The target was a CopC domain-containing protein from Pseudomonadota, possibly a single domain of it: MPTNRTLLTISAVAAALLAGTAAQAHSKLVASTPAANATVAAPARLELRYDEKLSPKSRVELFMTAAPGKAAGSPMPIGVATTLGGDARTLITKPQKPLARGSYLIAWHAIATDGDRTDGTVRFVVR

The starting binder was an antibody Fv: VH: EVQLVESGGGLVQPGGSLRLSCAASGFTFSSYKMNWVRQAPGKGLEWVANIRRSDGLAYYVDSVRGRFTISRDNAKNSLYLQMNSLRAEDTAVYYCARLPRYYSSSSDNGRDYWGQGTLVTVSS VL: DIQMTQSPSTLSASVGDRVTITCRASQSIDDELAWYQQKPRKAPKLLIYKADTLQSGVPSRFSGSGSGTEFTLTISSLQPDDFATYYCQQQYFTLLTFGGGTKVEIK

A model of the two together, with the target as the first chain:
């Protein structure tokens, strides 16, 4: 009887402070899962956490930018659904289909409760 | 006064290549996302591509992905569209455009600017 | 992919008529919809942005409404200068999409 103790490596990639956002004045991305430029197993969801509360009008888009081992090309949209987490500071994004191996780009659009919009990106790789 | 002036259109055979240019003036070009929009003769508008101001990240309509490359030179206030593997259905007037954005700290309060267009004809 | 469906594709009307043009998005785009007017051999011109906000200098006979997936452009009393083709455009998603256009012709 092999007890598959699947050590789910909850090495959700450590949250990393991101510097890749466009020059924005408000709503700062303070952590992402996957972390910027991380290589991870296919995540079932993406999480983006911000330094202030967001409007539920905030959204996230996902693109595949390269097949495994290939240079980045034109981004191809991937279907996702986004919800605002219970703290109103986290955008939780679920791909509609499991993510294939390859390079990905998250394009995020944070809208603060006062209507200010901040845009940015996070890149990661699925192994 | 904002001006966008396209050039580089012309007649080209299928499978050929062409490079469009857009000279911008009257605004801080490096601060704005820029777009190409095309219109086939007698047809509607189709967005083709855009490019972000700072990191050059570019997005394309599916029908041109892998064949067209948008680029910019902020020092020259210029936008480009390299079109490869051209097809008859790429025949259109190509517009350079700065399209509106709607958010509170933006100077883009719904303003749009378009060039006059440059015609690309892909025909044997 | 977001599809933007305009109806009707062609509309015949007389000066003074009230004209309504509809645009449907295949997914919610909140209020991030623009309306453009285009005359033959001219670049498009923005009329309305954010679904219902008139661009500066656009006559008040133009109005827009809607949110989510359903949007309308209304011309309350059609004028000779209004015979043109009208396009909606979503700017909610990174890949932009125009509607197919509505040509408004003299009856």
């Amino acid at each position: 009887m092999p007890t598959n103790r699947t050590l789910l490596t909850i090495s959700a990639v450590a949250a990393a402070l991101l510097a890749g956002t466009a020059a924005q004045a408000h709503s700062k991305l303070v952590a992402s899962t996957p972390a910027a430029n991380a290589t991870v197993a296919a995540p079932a969801r993406l999480e983006l956490r911000y330094d202030e509360k967001l409007s539920p009008k905030s959204r996230v888009e996902l693109f595949m930018t390269a097949a495994p081992g290939k240079a980045a090309g034109s981004p191809m949209p991937i279907g996702v659904a986004t919800t605002l987490g219970g703290d109103a500071r986290t955008l939780i994004t679920k791909p509609q289909k499991p993510l294939a191996r390859g390079s990905y780009l998250i394009a995020w659009h944070a809208i603060a409760t006062d209507g200010d919009r901040t845009d940015g990106t996070v890149r990661f790789v699925v192994r | 006064e904002v001006q966008l002036v396209e050039s580089g259109g012309g007649l080209v055979q299928p499978g050929g290549s062409l490079r469009l240019s857009c000279a911008a003036s009257g605004f801080t070009f490096s601060s704005y996302k820029m777009n190409w929009v095309r219109q086939a003769p007698g047809k509607g508008l189709e967005w083709v591509a855009n490019i972000r101001r700072s990191d050059g990240l570019a997005y394309y309509v599916d029908s041109v992905r892998g064949r067209f490359t948008i680029s910019r030179d902020n020092a020259k206030n210029s936008l480009y569209l390299q079109m490869n593997s051209l097809r008859a259905e790429d025949t259109a007037v190509y517009y350079c455009a700065r399209l509106p954005r709607y958010y509170s700290s933006s100077s883009d309060n719904g303003r749009d600017y378009w060039g006059q267009g440059t015609l690309v004809t892909v025909s044997s | 992919d977001i599809q933007m469906t305009q109806s009707p594709s062609t509309l015949s009307a007389s000066v003074g008529d009230r004209v309504t043009i509809t645009c449907r998005a295949s997914q919610s785009i909140d209020d991030e919809l623009a309306w453009y007017q285009q005359k033959p051999r001219k670049a498009p011109k923005l009329l309305i942005y954010k679904a219902d906000t008139l661009q500066s200098g656009v006559p008040s006979r133009f109005s827009g409404s809607g949110s989510g997936t359903e949007f309308t452009l209304t011309i309350s009393s059609l004028q000779p200068d209004d015979f043109a083709t009208y396009y909606c455009q979503q700017q909610y998603f990174t890949l932009l999409t125009f509607g197919g256009g509505t040509k408004v012709e003299i009856k």

The site spanned a strand surface and its adjoining loops. On its nonpolar side, VH Leu57 and Tyr59 covered a patch formed by the target's Phe63, Pro75 and Leu105, while the VH framework residues Tyr60 and Arg65 met the loop around Ser74. On its charged side, VL Asp30 and Glu32 paired with the target's Lys57, Arg59 and Arg117, and CDR-L3 ran alongside Arg59 and Glu61.

All structures and binding outcomes here were predicted from models, not measured. Residues are numbered sequentially along each chain, and each variant was built from the baseline, the best design up to that point.

The first variant was VH L57V/Y102W. Leu57 rested on the target's Leu105, while Tyr102 had no steady contact. The resulting complex was likely no tighter or looser than the starting one, which remained the baseline. The shorter Val57 only grazed Leu105 and Arg123, and Trp102 found no partner. New contacts from VH to the target's Thr121 and Ser74 may have offset the thinner packing.

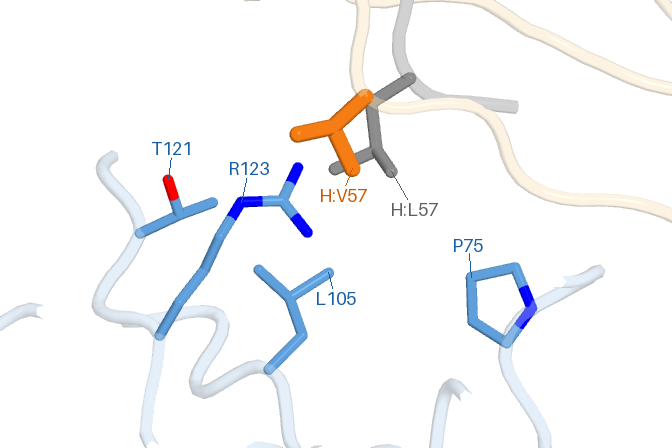
VH L57V near the target's Pro75, Leu105, Thr121 and Arg123, with the old side chain gray, the new one orange and target residues blue. These views use one predicted model apiece and draw its polar contacts as dashes; the text follows the consensus of the predictions, so the two can differ.

Next came VH Y59F/Y103N. Tyr59 lay across the nonpolar patch, and Tyr103 leaned on the target's Arg117. Probably, the pair left the binder binding more tightly, and it became the baseline. Both new residues kept their predecessors' contacts, and VL Lys50 now sat near the like-charged Arg117. Shedding a hydroxyl, which is costly to bury without a partner, may have suited the patch, although Asn103 could also have contributed.

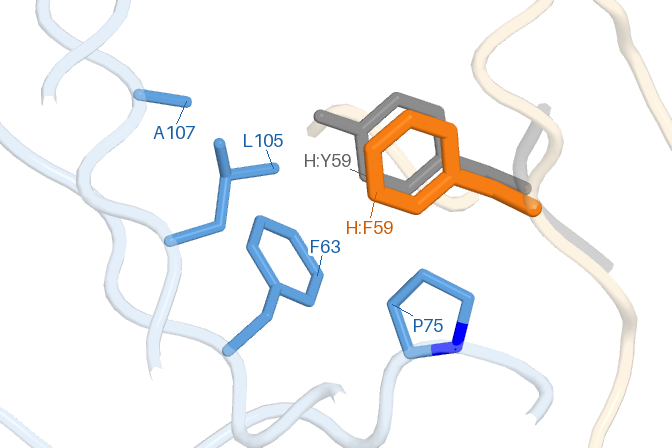
VH Y59F with the target's Phe63, Pro75, Leu105 and Ala107.

VH F59M/VL K50Y replaced the ring on that patch and the lysine near Arg117. Grafting them onto the baseline loosened its predicted grip, so both were dropped. Tyr50 turned a repulsion into a hydrogen bond with Arg117, but Met59 missed Leu105, and VL Asp30 lost its salt bridge to Lys57. Those losses apparently outweighed the gain.

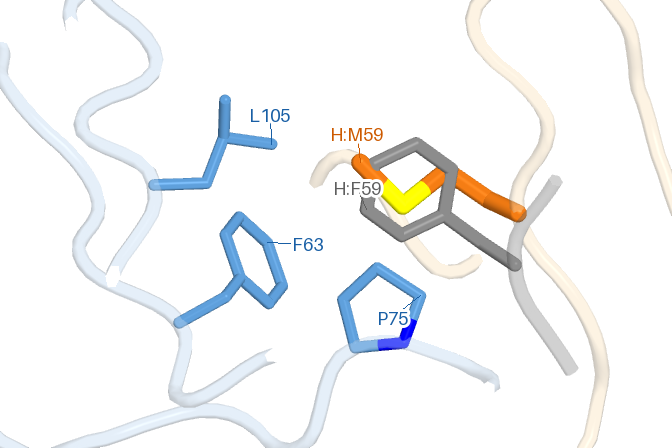
VH F59M with the target's Phe63, Pro75 and Leu105.

VH A58S/Y102I altered two peripheral residues: Ala58 brushed the target's Pro75, and Tyr102 brushed Arg117. With these installed, the binder was expected to be equivalent, and the baseline stood. Ser58 stayed just as marginal and Ile102 made no lasting contact, so there was probably little to gain or lose.

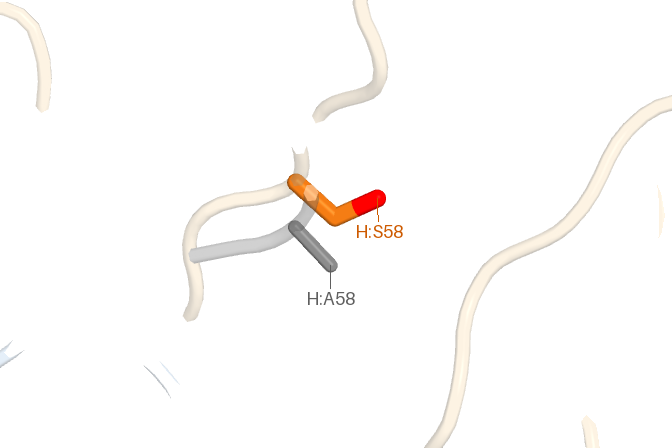
VH A58S, with no target residue close enough to draw.

In VH S54K/VL Y92F, the serine had no steady contact, while the tyrosine lay against the target's Arg59 and hydrogen-bonded to it through the backbone. This variant was predicted to be the stronger binder and became the baseline. Lys54 remained free of the target. Phe92 gave up the hydrogen bond but reached Ile111, and VL Phe93 settled against Arg59. The added packing may have outweighed the loss of the VL Glu32 salt bridge to Arg59 and the VL Leu95 contact with Pro77, though neither mutation was tested alone.

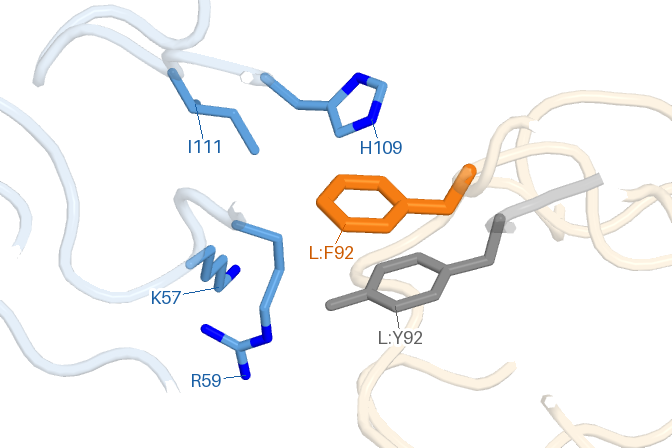
VL Y92F with the target's Lys57, Arg59, His109 and Ile111.

VL D31E/F92R changed an aspartate with no steady partner and the ring touching Arg59 and Ile111. The complex was likely looser than the baseline's, and the pair was discarded. Glu31 formed a salt bridge with the target's Lys57, but Asp30 lost its own. Arg92 made hydrogen bonds, yet abandoned Ile111 and put a positive charge beside Arg59, a plausible cost on this basic surface.

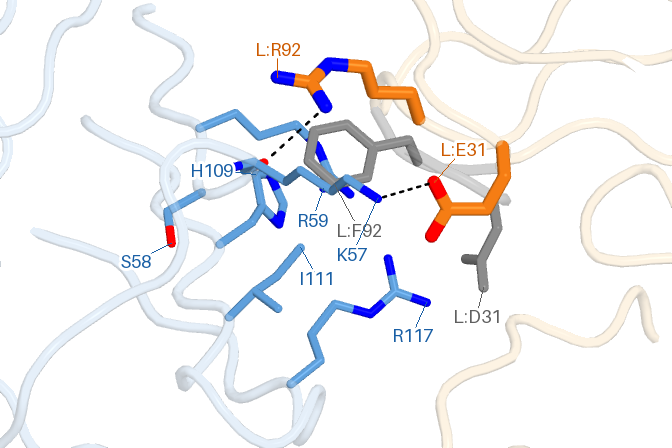
VL F92R and D31E with the target's Lys57, Ser58, Arg59, His109, Ile111 and Arg117.

VH T28L/D55N involved two residues that made no steady contact with the target. The mutations probably left the binder binding less tightly, and were not kept. Neither Leu28 nor Asn55 engaged the target, so the contacts did not explain the result.

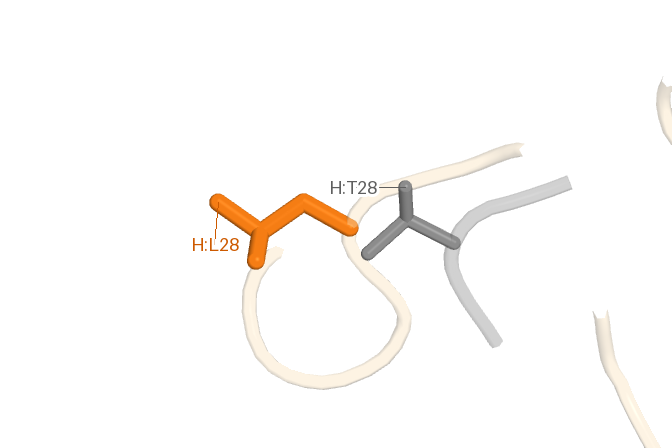
VH T28L, with no target residue close enough to draw.

VL F93L/T94Y addressed the middle of CDR-L3. Phe93 lay against the target's Arg59 and Glu61, while Thr94 hydrogen-bonded to Glu61 through both backbone and side chain and touched Phe63. Grafting in the pair greatly weakened the predicted grip, and the baseline was retained. The variant could not be placed reliably on the target, so its contacts were unknown. A bulky tyrosine may not have fitted the threonine's spot, and leucine may have been a poor substitute for the flat ring.

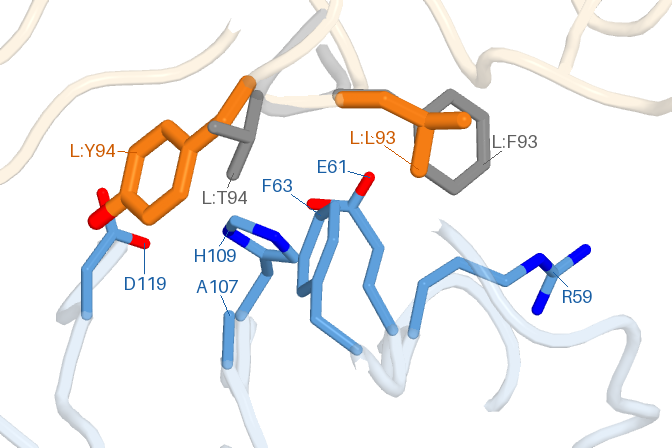
VL T94Y and F93L laid onto the baseline's pose, with the target's Arg59, Glu61, Phe63, Ala107, His109 and Asp119.

VH R52Y/Y102W replaced residues that only skimmed the target's Thr121 and Arg117, respectively. With both installed, the binder was predicted to be superior, and it became the baseline. Neither new ring touched the target steadily. Instead, VH Ser104 hydrogen-bonded to the Arg117 backbone, VH Ser105 met His26, and VH Arg65 reached Pro77. The benefit therefore seemed indirect, perhaps through a reseating of CDR-H3.

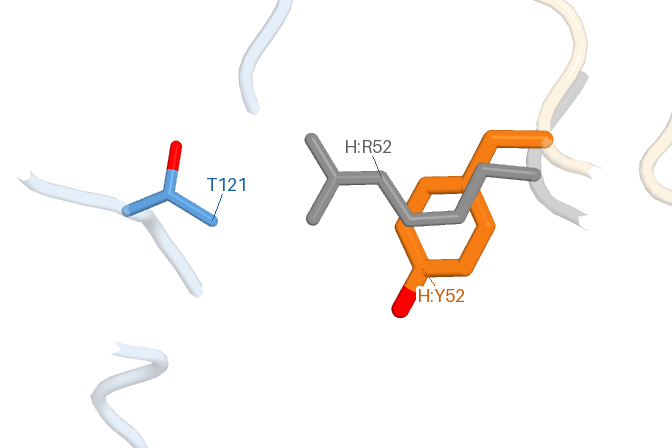
VH R52Y with the target's Thr121.

VH L57V/F59Y changed both residues covering the target's Leu105. This variant was modelled as much the weaker binder and was set aside. Tyr59 still spanned the patch, but Val57 hardly reached it. The pose shifted, and the recently gained contacts of VH Arg65, Ser104 and Ser105 disappeared. A restored hydroxyl next to a shortened side chain may have disturbed how VH sat.

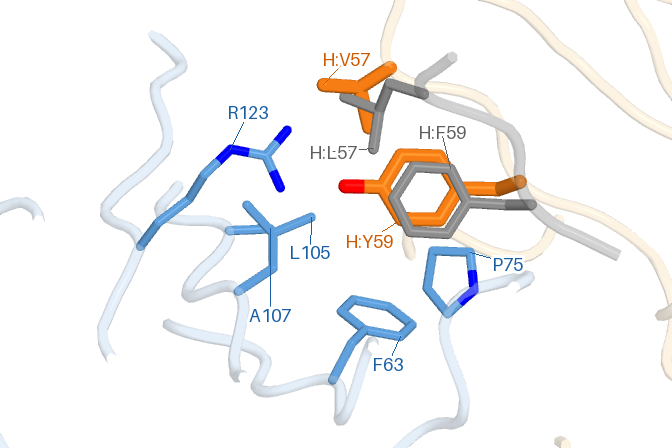
VH F59Y and L57V with the target's Phe63, Pro75, Leu105, Ala107 and Arg123.

VH F59Y/R111K paired the same substitution on the patch with one at an arginine that had no steady target contact. The complex was likely looser, leaving the baseline in place. Lys111 made no contact either, while Tyr59 lost Leu105. As the binder moved, VH Ser104 and VL Phe92 lost their contacts with Arg117, and VH Ser105 left His26. The hydroxyl was a reasonable suspect, though an indirect effect of Lys111 remained possible.

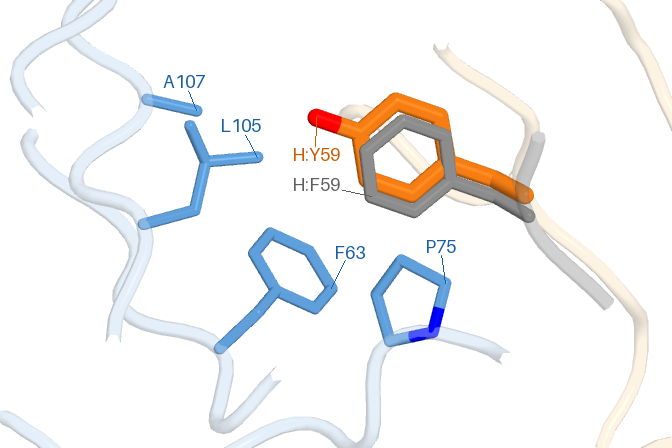
VH F59Y with the target's Phe63, Pro75, Leu105 and Ala107.

VH F59Y/VL F93R altered the ring on the nonpolar patch and the ring against Arg59 and Glu61. Probably, this left the binder binding far less tightly, and it was not carried forward. Tyr59 kept the patch contacts, but Arg93 touched only Glu61, without forming a salt bridge. The pose shifted, restoring the VL Glu32 salt bridge to Arg59 but costing contacts with Pro77, His26 and the Arg117 backbone. Putting a cation where a ring had covered Arg59 may have compounded any penalty from the hydroxyl.

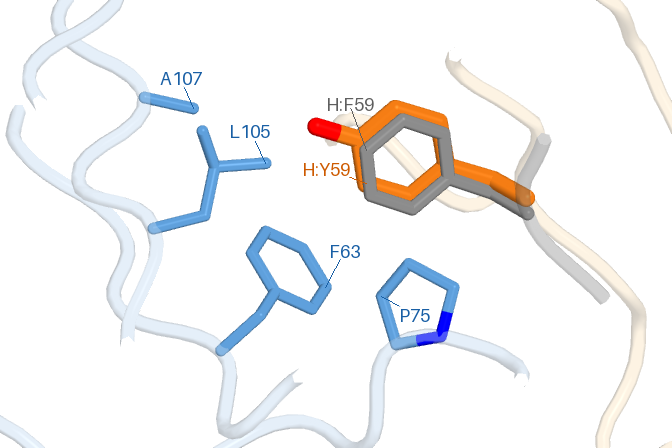
VH F59Y beside the target's Phe63, Pro75, Leu105 and Ala107.

VH A58W/F59M replaced the alanine at the edge of Pro75 and the neighboring phenylalanine on the patch. Grafting them onto the baseline sharply loosened its computed grip, and both were dropped. Trp58 hydrogen-bonded to the backbone of the target's Gly73, while Met59 again missed Leu105. The shifted binder gained a salt bridge from VH Lys33 to Asp119, but lost the one to Lys57, along with contacts at Pro77 and Arg117. The new polar contacts apparently could not repay the disrupted fit.

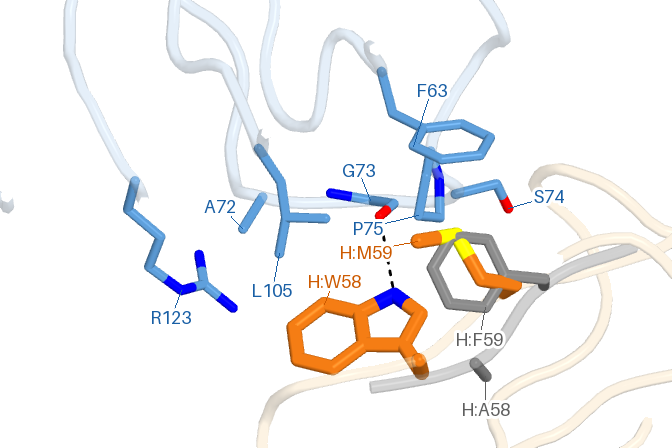
VH F59M and A58W with the target's Phe63, Ala72, Gly73, Ser74, Pro75, Leu105 and Arg123.

In VH S105M/VL F92E, the serine touched the target's His26 and hydrogen-bonded to the Arg117 backbone, while the phenylalanine by now contacted Arg59, Ile111 and Arg117. With these mutations installed, the binder was expected to be inferior, so the baseline held. The pose changed, and Met105 merely grazed Gln24. Glu92 formed a salt bridge with Arg59 but lost Ile111 and Arg117, suggesting that complementary charge could not replace the combined work of the ring and the serine.

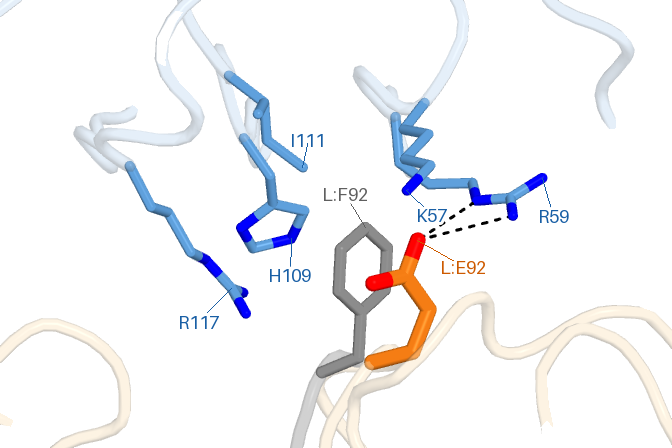
VL F92E with the target's Lys57, Arg59, His109, Ile111 and Arg117.

VH L57V/N103G shortened the residues resting on the target's Leu105 and Arg117. This variant was predicted to be the weaker binder and was not kept. Val57 still met Leu105, but Gly103 scarcely touched Arg117. VH Trp102 moved onto that arginine as the pose shifted, while VH Arg65, Ser104 and Ser105 lost their contacts with Pro77, Arg117 and His26. The flexible glycine may have unsettled CDR-H3, though the valine could have shared the blame.

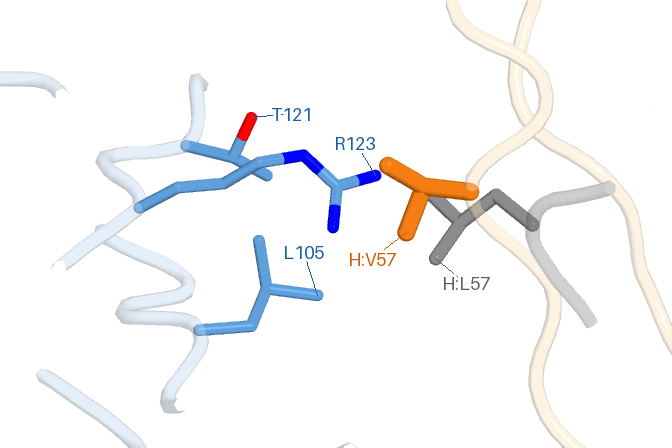
VH L57V with the target's Leu105, Thr121 and Arg123.

The best design overall carried VH R52Y/S54K/Y59F/Y102W/Y103N and VL Y92F. It had a confidently modelled interface and was predicted to bind far better than the starting Fv: VH: EVQLVESGGGLVQPGGSLRLSCAASGFTFSSYKMNWVRQAPGKGLEWVANIYRKDGLAFYVDSVRGRFTISRDNAKNSLYLQMNSLRAEDTAVYYCARLPRWNSSSSDNGRDYWGQGTLVTVSS VL: DIQMTQSPSTLSASVGDRVTITCRASQSIDDELAWYQQKPRKAPKLLIYKADTLQSGVPSRFSGSGSGTEFTLTISSLQPDDFATYYCQQQFFTLLTFGGGTKVEIK

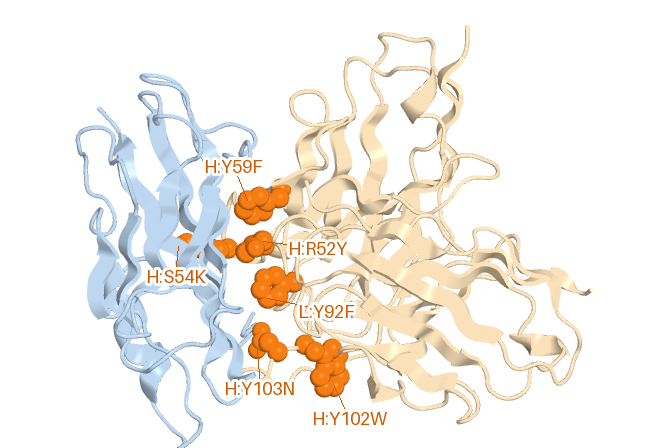
The final complex, with the target pale blue, the binder pale orange and the side chains that differ from the start as orange spheres.

For this target, the predictions favored a hydroxyl-free ring on each side of the site: VH Phe59 on Phe63, Pro75 and Leu105, supported by VH Leu57, and VL Phe92 against Arg59, Ile111 and Arg117. Between them, they favored keeping the aromatic VL Phe93 and the small, hydrogen-bonding VL Thr94 at Glu61. Acidic VL Asp30 and Glu32 complemented Lys57 and Arg117. Compact polar residues at VH 103 to 105 engaged Asp116, Arg117 and His26, while VH Tyr60 and Arg65 held the loop from Ser74 to Pro77.

The predictions argued against tyrosine or methionine at VH 59, charge at VL 92 or 93, glycine at VH 103, and bulk at VL 94, VH 58 or VH 105. Because mutations came in pairs, these preferences remained inferences. Across the variants, a new salt bridge or hydrogen bond did not appear to be worth sacrificing the established packing and pose.